Designing a nanobody against a Streptomyces anti-sigma factor antagonist

The target was an anti-sigma factor antagonist from Streptomyces: MTEETSWLGGTAPDWPGGRAQNCVRVSECAEPGAWVVKVEGALDMDSMDPFAQALMAAAHRMPRVVVDASGVIFADSMFLNLLLRVRPETHVVVAAPRPNLRRLLELTGVDRVLDVCETVSDALS

The starting binder was this nanobody, numbered sequentially along its chain: QVQLVESGGGLVQPGGSLRLSCAASGFPISSAINSWVRQAPGEGFEWVSSIFVDGRIIDGDSAKGRFTTSRDDAKNTLYLQMSNLQPEDTGVYYCATIAGMSPDGVSLSWGQGTQVTVSS

The two are predicted to dock like this:
């Protein structure tokens, strides 16, 4: 990790191995009354598109979309902007954020305007 | 070097107004998420509001209807316009700039705070 100002450079993060960490994995699962979108990896402006497409499509179709964030290891402001953008379209729940993501949600107040749960199971109930 | 300096606090009577400023240096303030938080004496931090890179603002319950968050990119400054202040608004107000999170933690900077005291 470089210094704070270089962290905001607007390109892919400085991860070991170059662009391998741009491999964001998105998987989806239908549940009764909800759609679960699981996202894994480092989410920034260069890697966000697969998650954004899955989330926006689910938000258009489903009354509840659960974002399983258990695999999110890096997220910048674009991730939060996306969640806020889809919030009016569906009931968005962020499930299982790792401690650093949970702190990010708290410091920005996002956890006060959308639901955050400890587990996907809780988000589905 | 990222620096944030809050100013504009002071002593006001109930019903009064203050405008807090948070001057940023070392980075464009619009390039990250900016938050206002406050801490009353003997209490934990309370989130007040945030402004996002795209200009979207979200407000906490304490801010709705009374406080307005804004950002002046040309002056590289975040503002909190507070109106109808009450004694329960007394505390130290901090601004924070938040870039995101990684395995190493949340990337943030915050200032030293400015004191707001609402008292007859």

All structures and outcomes were computed rather than measured, with each mutation judged by how a structure prediction model rated the interface.

The first variant combined I98->D and P103->H in the binder's CDR3 loop, and it ranked far lower than the starting sequence. I98 had rested against target L107 and T108, whereas aspartate hydrogen-bonded to target S77. Histidine lay against target A42 and F74, giving up the proline's contact with target I73 and its backbone hydrogen bond to target N100. The binder shifted, and its CDR2 loop lost some hydrophobic packing. Either mutation could have been responsible, and neither was kept.

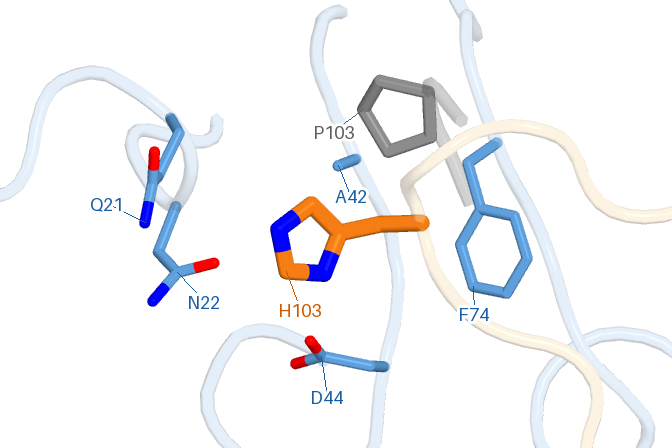
P103->H near target A42, D44 and F74, with the old side chain gray, the new one orange and target residues blue. These views use one predicted model apiece and draw its polar contacts as dashes; a bond that most other predictions lack is treated as absent in the text.

On its own, I98->R was predicted to be neutral. Arginine left target L107 and T108 and only grazed target S77. The binder moved, losing contacts through I33 and S35 while gaining others through F45, W47 and F52, which may have compensated. The starting sequence remained the parent.

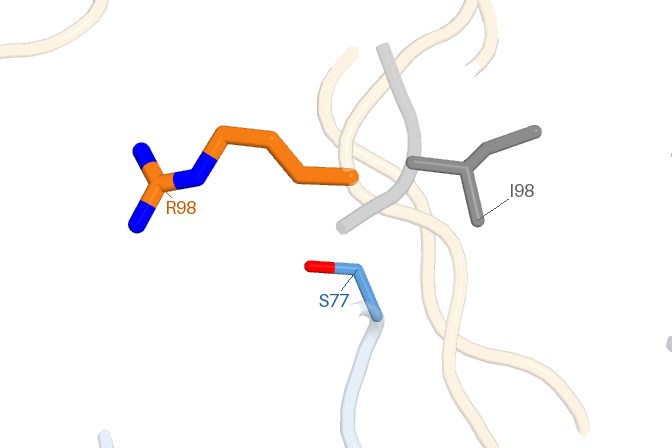
I98->R beside target S77.

Pairing I33->V in CDR1 with I58->L in CDR2 gave a variant that ranked higher. Valine kept the contact with target T108 but let go of target S77. Leucine still met target V110 and V113 and exchanged target G109 for L84, while binder F52 gained packing against target T108. Leucine may have fitted this hydrophobic patch more closely, although the two mutations were not tested apart. Both entered the parent sequence.

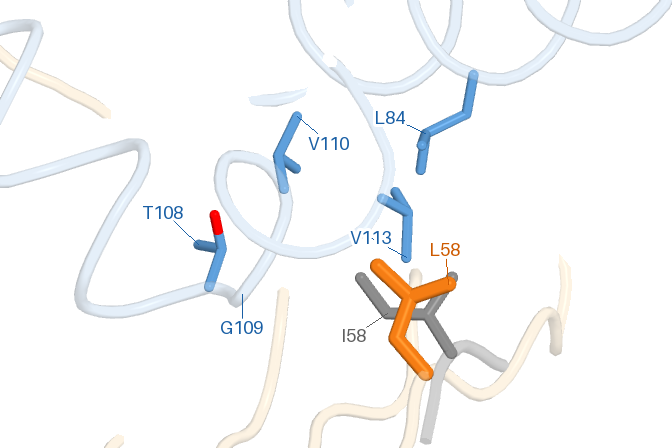
I58->L among target L84, G109, V110 and V113.

The CDR2 mutations F52->V and V53->G were together predicted to be strongly deleterious. The phenylalanine ring had spanned target L80, L84, T108 and V110, of which valine reached only L84. Glycine made a backbone hydrogen bond to target N81, which V53 had merely brushed, but the binder shifted and its S35 lost a hydrogen bond to the backbone of target L107. Removing a large ring from a nonpolar surface was the likelier cause. The pair was discarded.

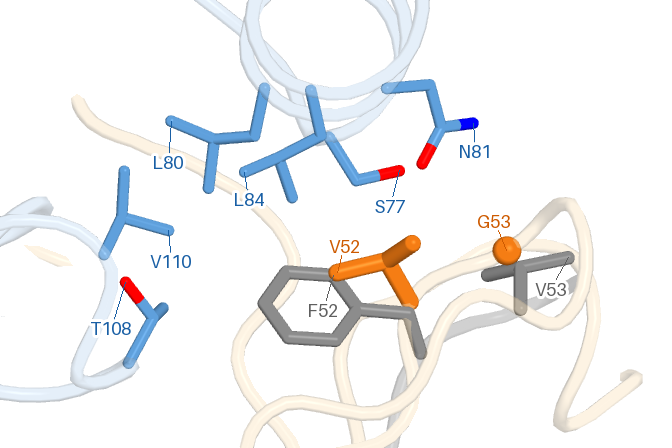
F52->V and V53->G with target L80, N81, L84, T108 and V110.

A variant with S50->D in CDR2 and S102->N in CDR3 ranked far lower and was dropped. S50 had hydrogen-bonded to the backbone of target T108, and S102 had touched target F74 while bonding through its own backbone to target N100. The variant could not be placed reliably on the target, so its contacts were unknown. One possibility was that aspartate, charged and normally unable to donate a hydrogen bond, could not stand in for the serine hydroxyl.

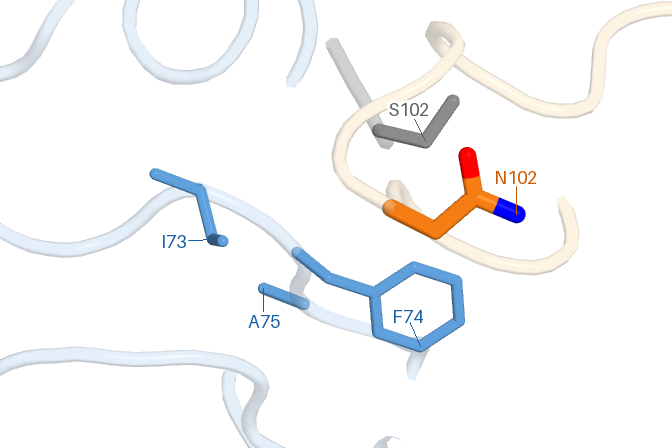
S102->N, overlaid on the parent's pose, near target I73, F74 and A75.

The CDR3 mutation A99->K left the ranking about the same. Both alanine and lysine made a backbone-to-backbone hydrogen bond with target S77, an interaction that needs no particular side chain, which probably explained the tolerance. The parent sequence kept alanine.

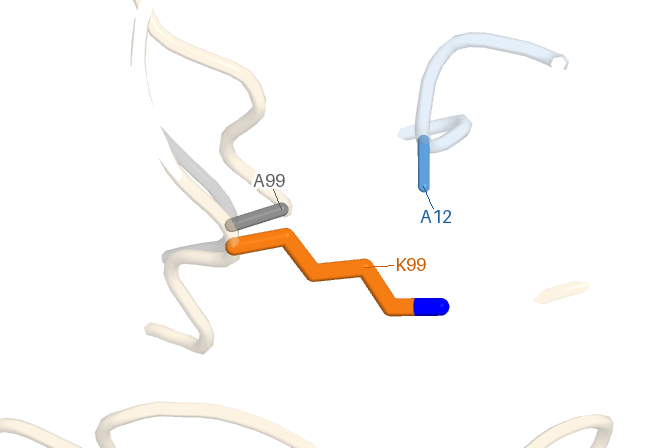
A99->K near target A12.

Combining S50->G, L58->D and V106->R was predicted to be very harmful. In the parent, S50 had bonded to target T108, L58 had covered target L84, V110 and V113, and V106 in CDR3 had leaned on a target helix at R103, L104 and L107. No dependable arrangement emerged for the variant. Putting charges against these largely nonpolar surfaces, including an arginine near target R103, was plausibly costly, as was losing the hydroxyl. None of the mutations was retained.

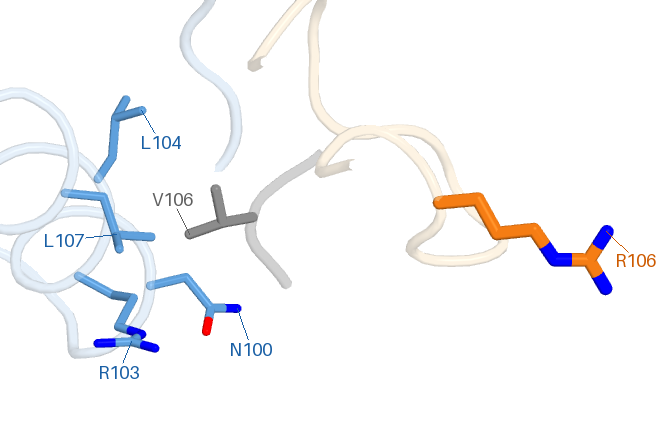
V106->R, overlaid on the parent's pose, with target N100, R103, L104 and L107.

S31->R, V53->I and S107->L, one in each CDR, were jointly predicted to be beneficial. Neither serine had held a steady contact. With the binder repositioned, its new L107 lay against target F74, R31 grazed target S77, and I53 added target M78 to the light contacts valine had made with target S77 and N81. Leucine against an aromatic ring offered the clearest chemical explanation, but its contribution was not isolated. This variant became the parent sequence.

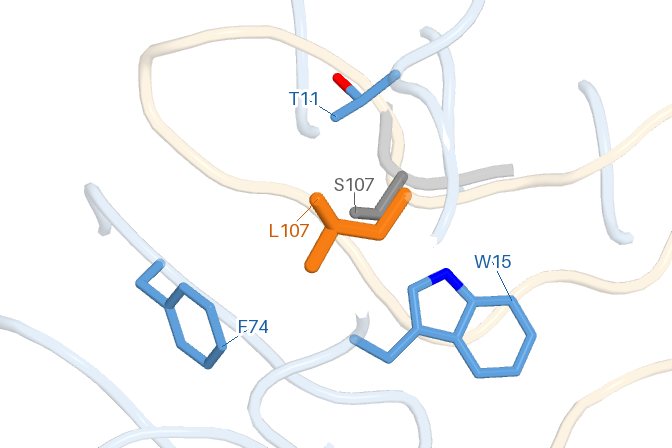
Binder S107->L with target T11, W15 and F74.

A99->K was then tried in this new parent and was predicted to be harmless, though no improvement. The backbone hydrogen bond to target S77 survived, while the packing that alanine now made against target W15 disappeared. That contact apparently mattered little. Lysine was not carried forward.

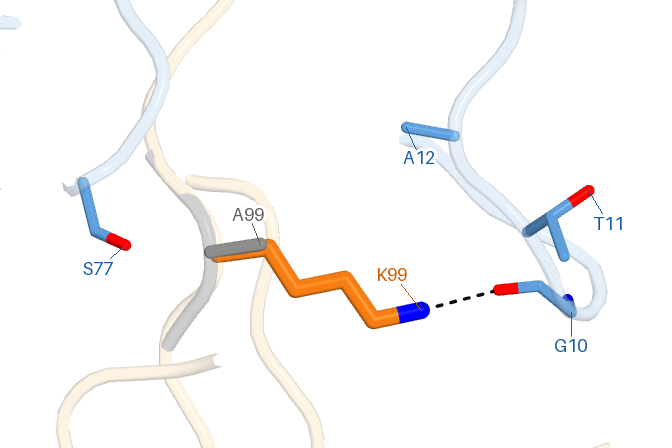
A99->K with target G10, T11, A12 and S77.

The variant carrying F27->W in CDR1 with S102->Q and P103->Y in CDR3 ranked lower. F27 had touched target W15, but tryptophan found no stable partner. Glutamine preserved the serine's contacts with target F74 and N100. Tyrosine also kept a backbone bond to target N100, but replaced the proline's packing against target I73 with a backbone hydrogen bond. Lost packing or the loss of proline's rigidity may have caused the decline, and the parent sequence stood.

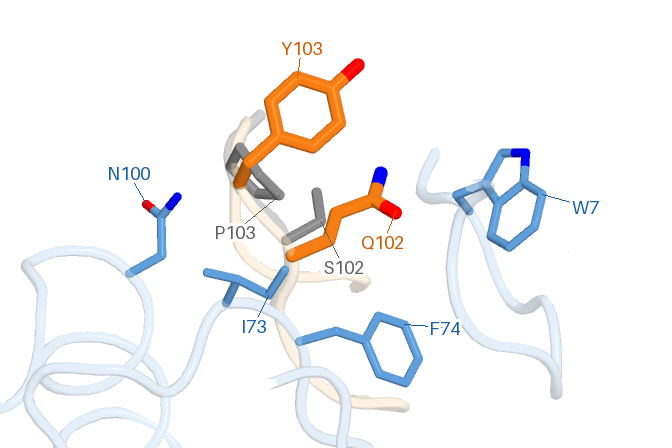
S102->Q and P103->Y near target W7, I73, F74 and N100.

Changing CDR3 by G100->V, V106->A and L107->G was predicted to be highly deleterious. Valine pressed against target F74 and D76, where glycine had only skimmed the surface. The shortened residue 106 no longer reached target R103, L104 and L107, and residue 107 lost target F74. The binder also shifted, and its M101 came away from target I73. Stripping hydrophobic side chains from the loop, crowding the glycine site, or both could have explained the result. The variant was set aside.

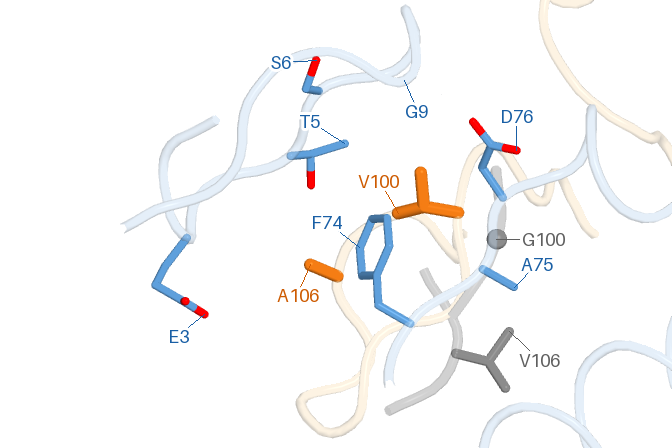
G100->V and V106->A with target T5, F74, A75 and D76.

With L58->K and A99->G, the binder ranked far below the parent. L58 had sat on target L84, V110 and V113, and A99 had contacted target W15 and S77, but the prediction for the variant was too uncertain to assign contacts. A charge on the hydrophobic patch was the leading suspect, since position 99 had tolerated lysine, although glycine could also have loosened CDR3. Neither mutation was kept.

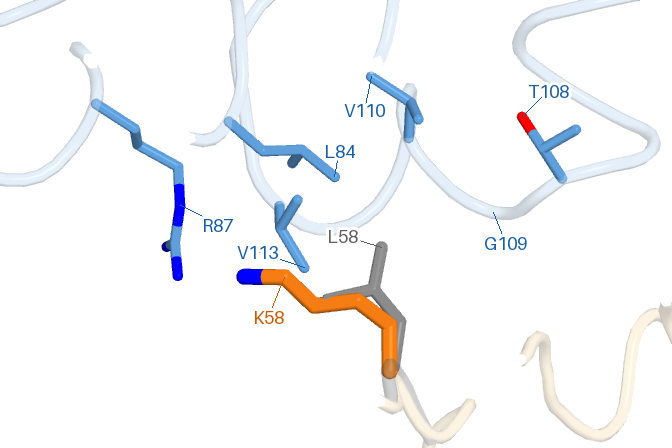
L58->K, overlaid on the parent's pose, near target L84, R87, V110 and V113.

The single CDR2 mutation D54->G was predicted to be helpful. Aspartate had made only glancing contact with target N81, and glycine had no steady contact at all, but the neighboring binder residue I53 gained a backbone hydrogen bond to N81. Glycine allows backbone angles that other residues disfavor, so it may have let the loop settle against the target helix. G54 joined the parent sequence.

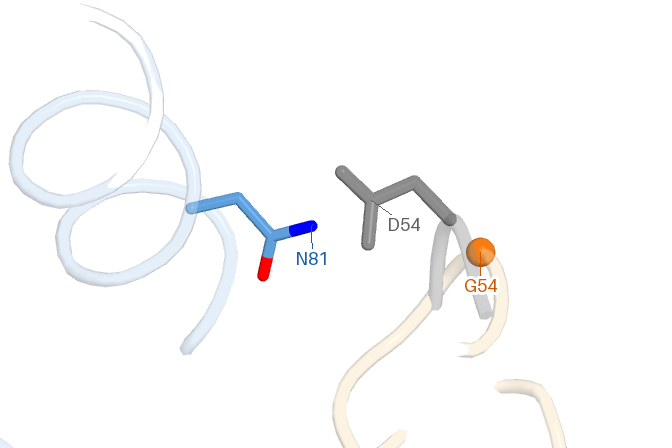
D54->G beside target N81.

R56->L, also in CDR2, ranked about level with the parent. Both side chains lay against target L84, suggesting that the nonpolar stem of arginine already supplied what leucine could offer. Arginine stayed.

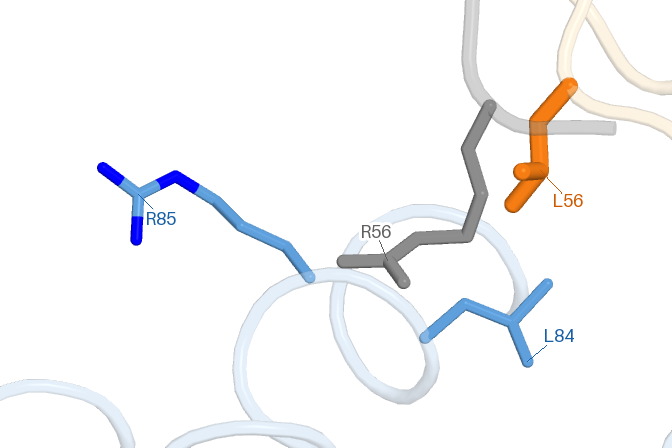
R56->L near target L84 and R85.

In CDR3, L108->I was predicted to be neutral. Either isomer made only faint contact with target T5, W7 and L107, so moving the side chain's branch point probably had little packing to alter. The mutation was not adopted.

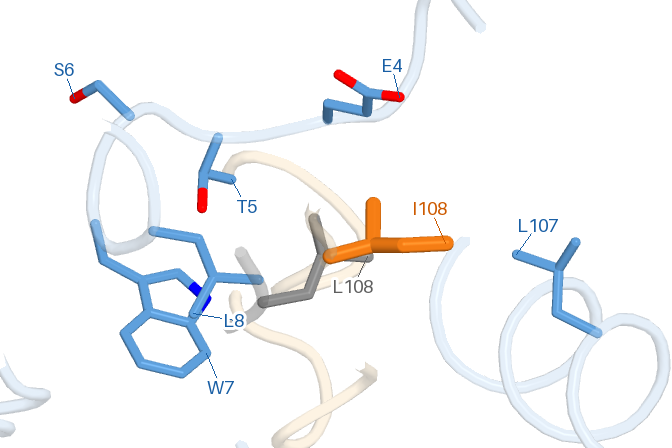
Binder L108->I with target T5, W7 and L107.

A variant combining L58->S, D104->V and L108->E ranked much lower and was not kept. Serine scarcely reached target L84 and lost target V110 and V113. Valine gave up the backbone hydrogen bond from D104 to target T5 and only brushed target N100. Glutamate replaced the leucine's faint contacts with a salt bridge to target R103, while binder L107 came off target F74. Neither the salt bridge nor new contacts with target S77 appeared to make up for the lost hydrophobic packing.

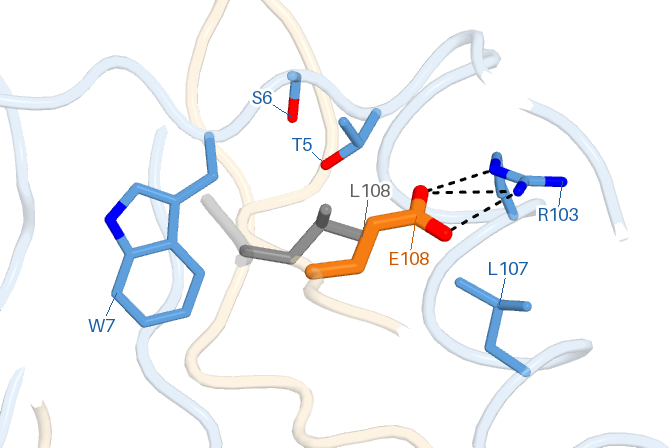
Binder L108->E with target T5, W7, R103 and L107.

The best design overall carried S31->R, I33->V, V53->I, D54->G, I58->L and S107->L. It ranked far higher than the starting nanobody, and its interface was predicted with confidence.

Its sequence was: QVQLVESGGGLVQPGGSLRLSCAASGFPISRAVNSWVRQAPGEGFEWVSSIFIGGRILDGDSAKGRFTTSRDDAKNTLYLQMSNLQPEDTGVYYCATIAGMSPDGVLLSWGQGTQVTVSS

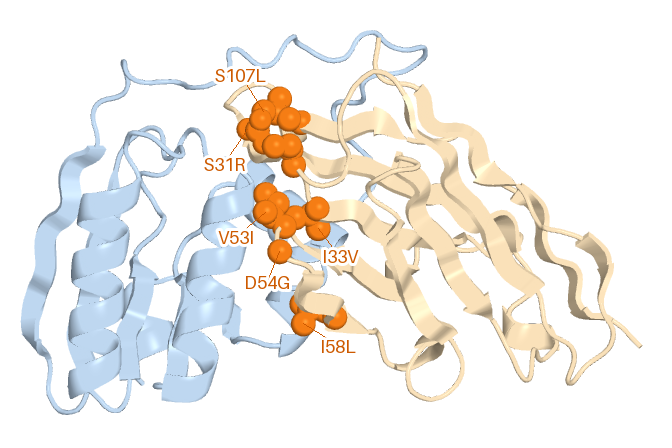
The final complex, with the target pale blue, the binder pale orange and side chains that differ from the start as orange spheres.

Taken together, the predictions favored a binder that covered two largely hydrophobic regions of this target. On the helical surface formed by target L80, L84, T108, V110 and V113, they favored an aromatic ring at binder position 52 and leucine at 58, accompanied by valine at 33. Across target I73, F74, L104 and L107, they favored nonpolar CDR3 side chains, namely P103, V106 and L107, alongside M101, which made broad contact but was never mutated. Binder S35 and S50 supplied small hydrogen-bonding groups to the target backbone at L107 and T108. Glycine at binder position 54 was the only gain traced to a single mutation.

The predictions disfavored variants that made binder position 58 polar or charged, replaced S50, or shrank F52, V106 or L107, although each of those changes came with others. Binder positions 56, 98, 99 and 108 each tolerated a substitution without benefit. In general, the higher-ranking designs preserved and extended nonpolar packing rather than trading it for hydrogen bonds or a salt bridge.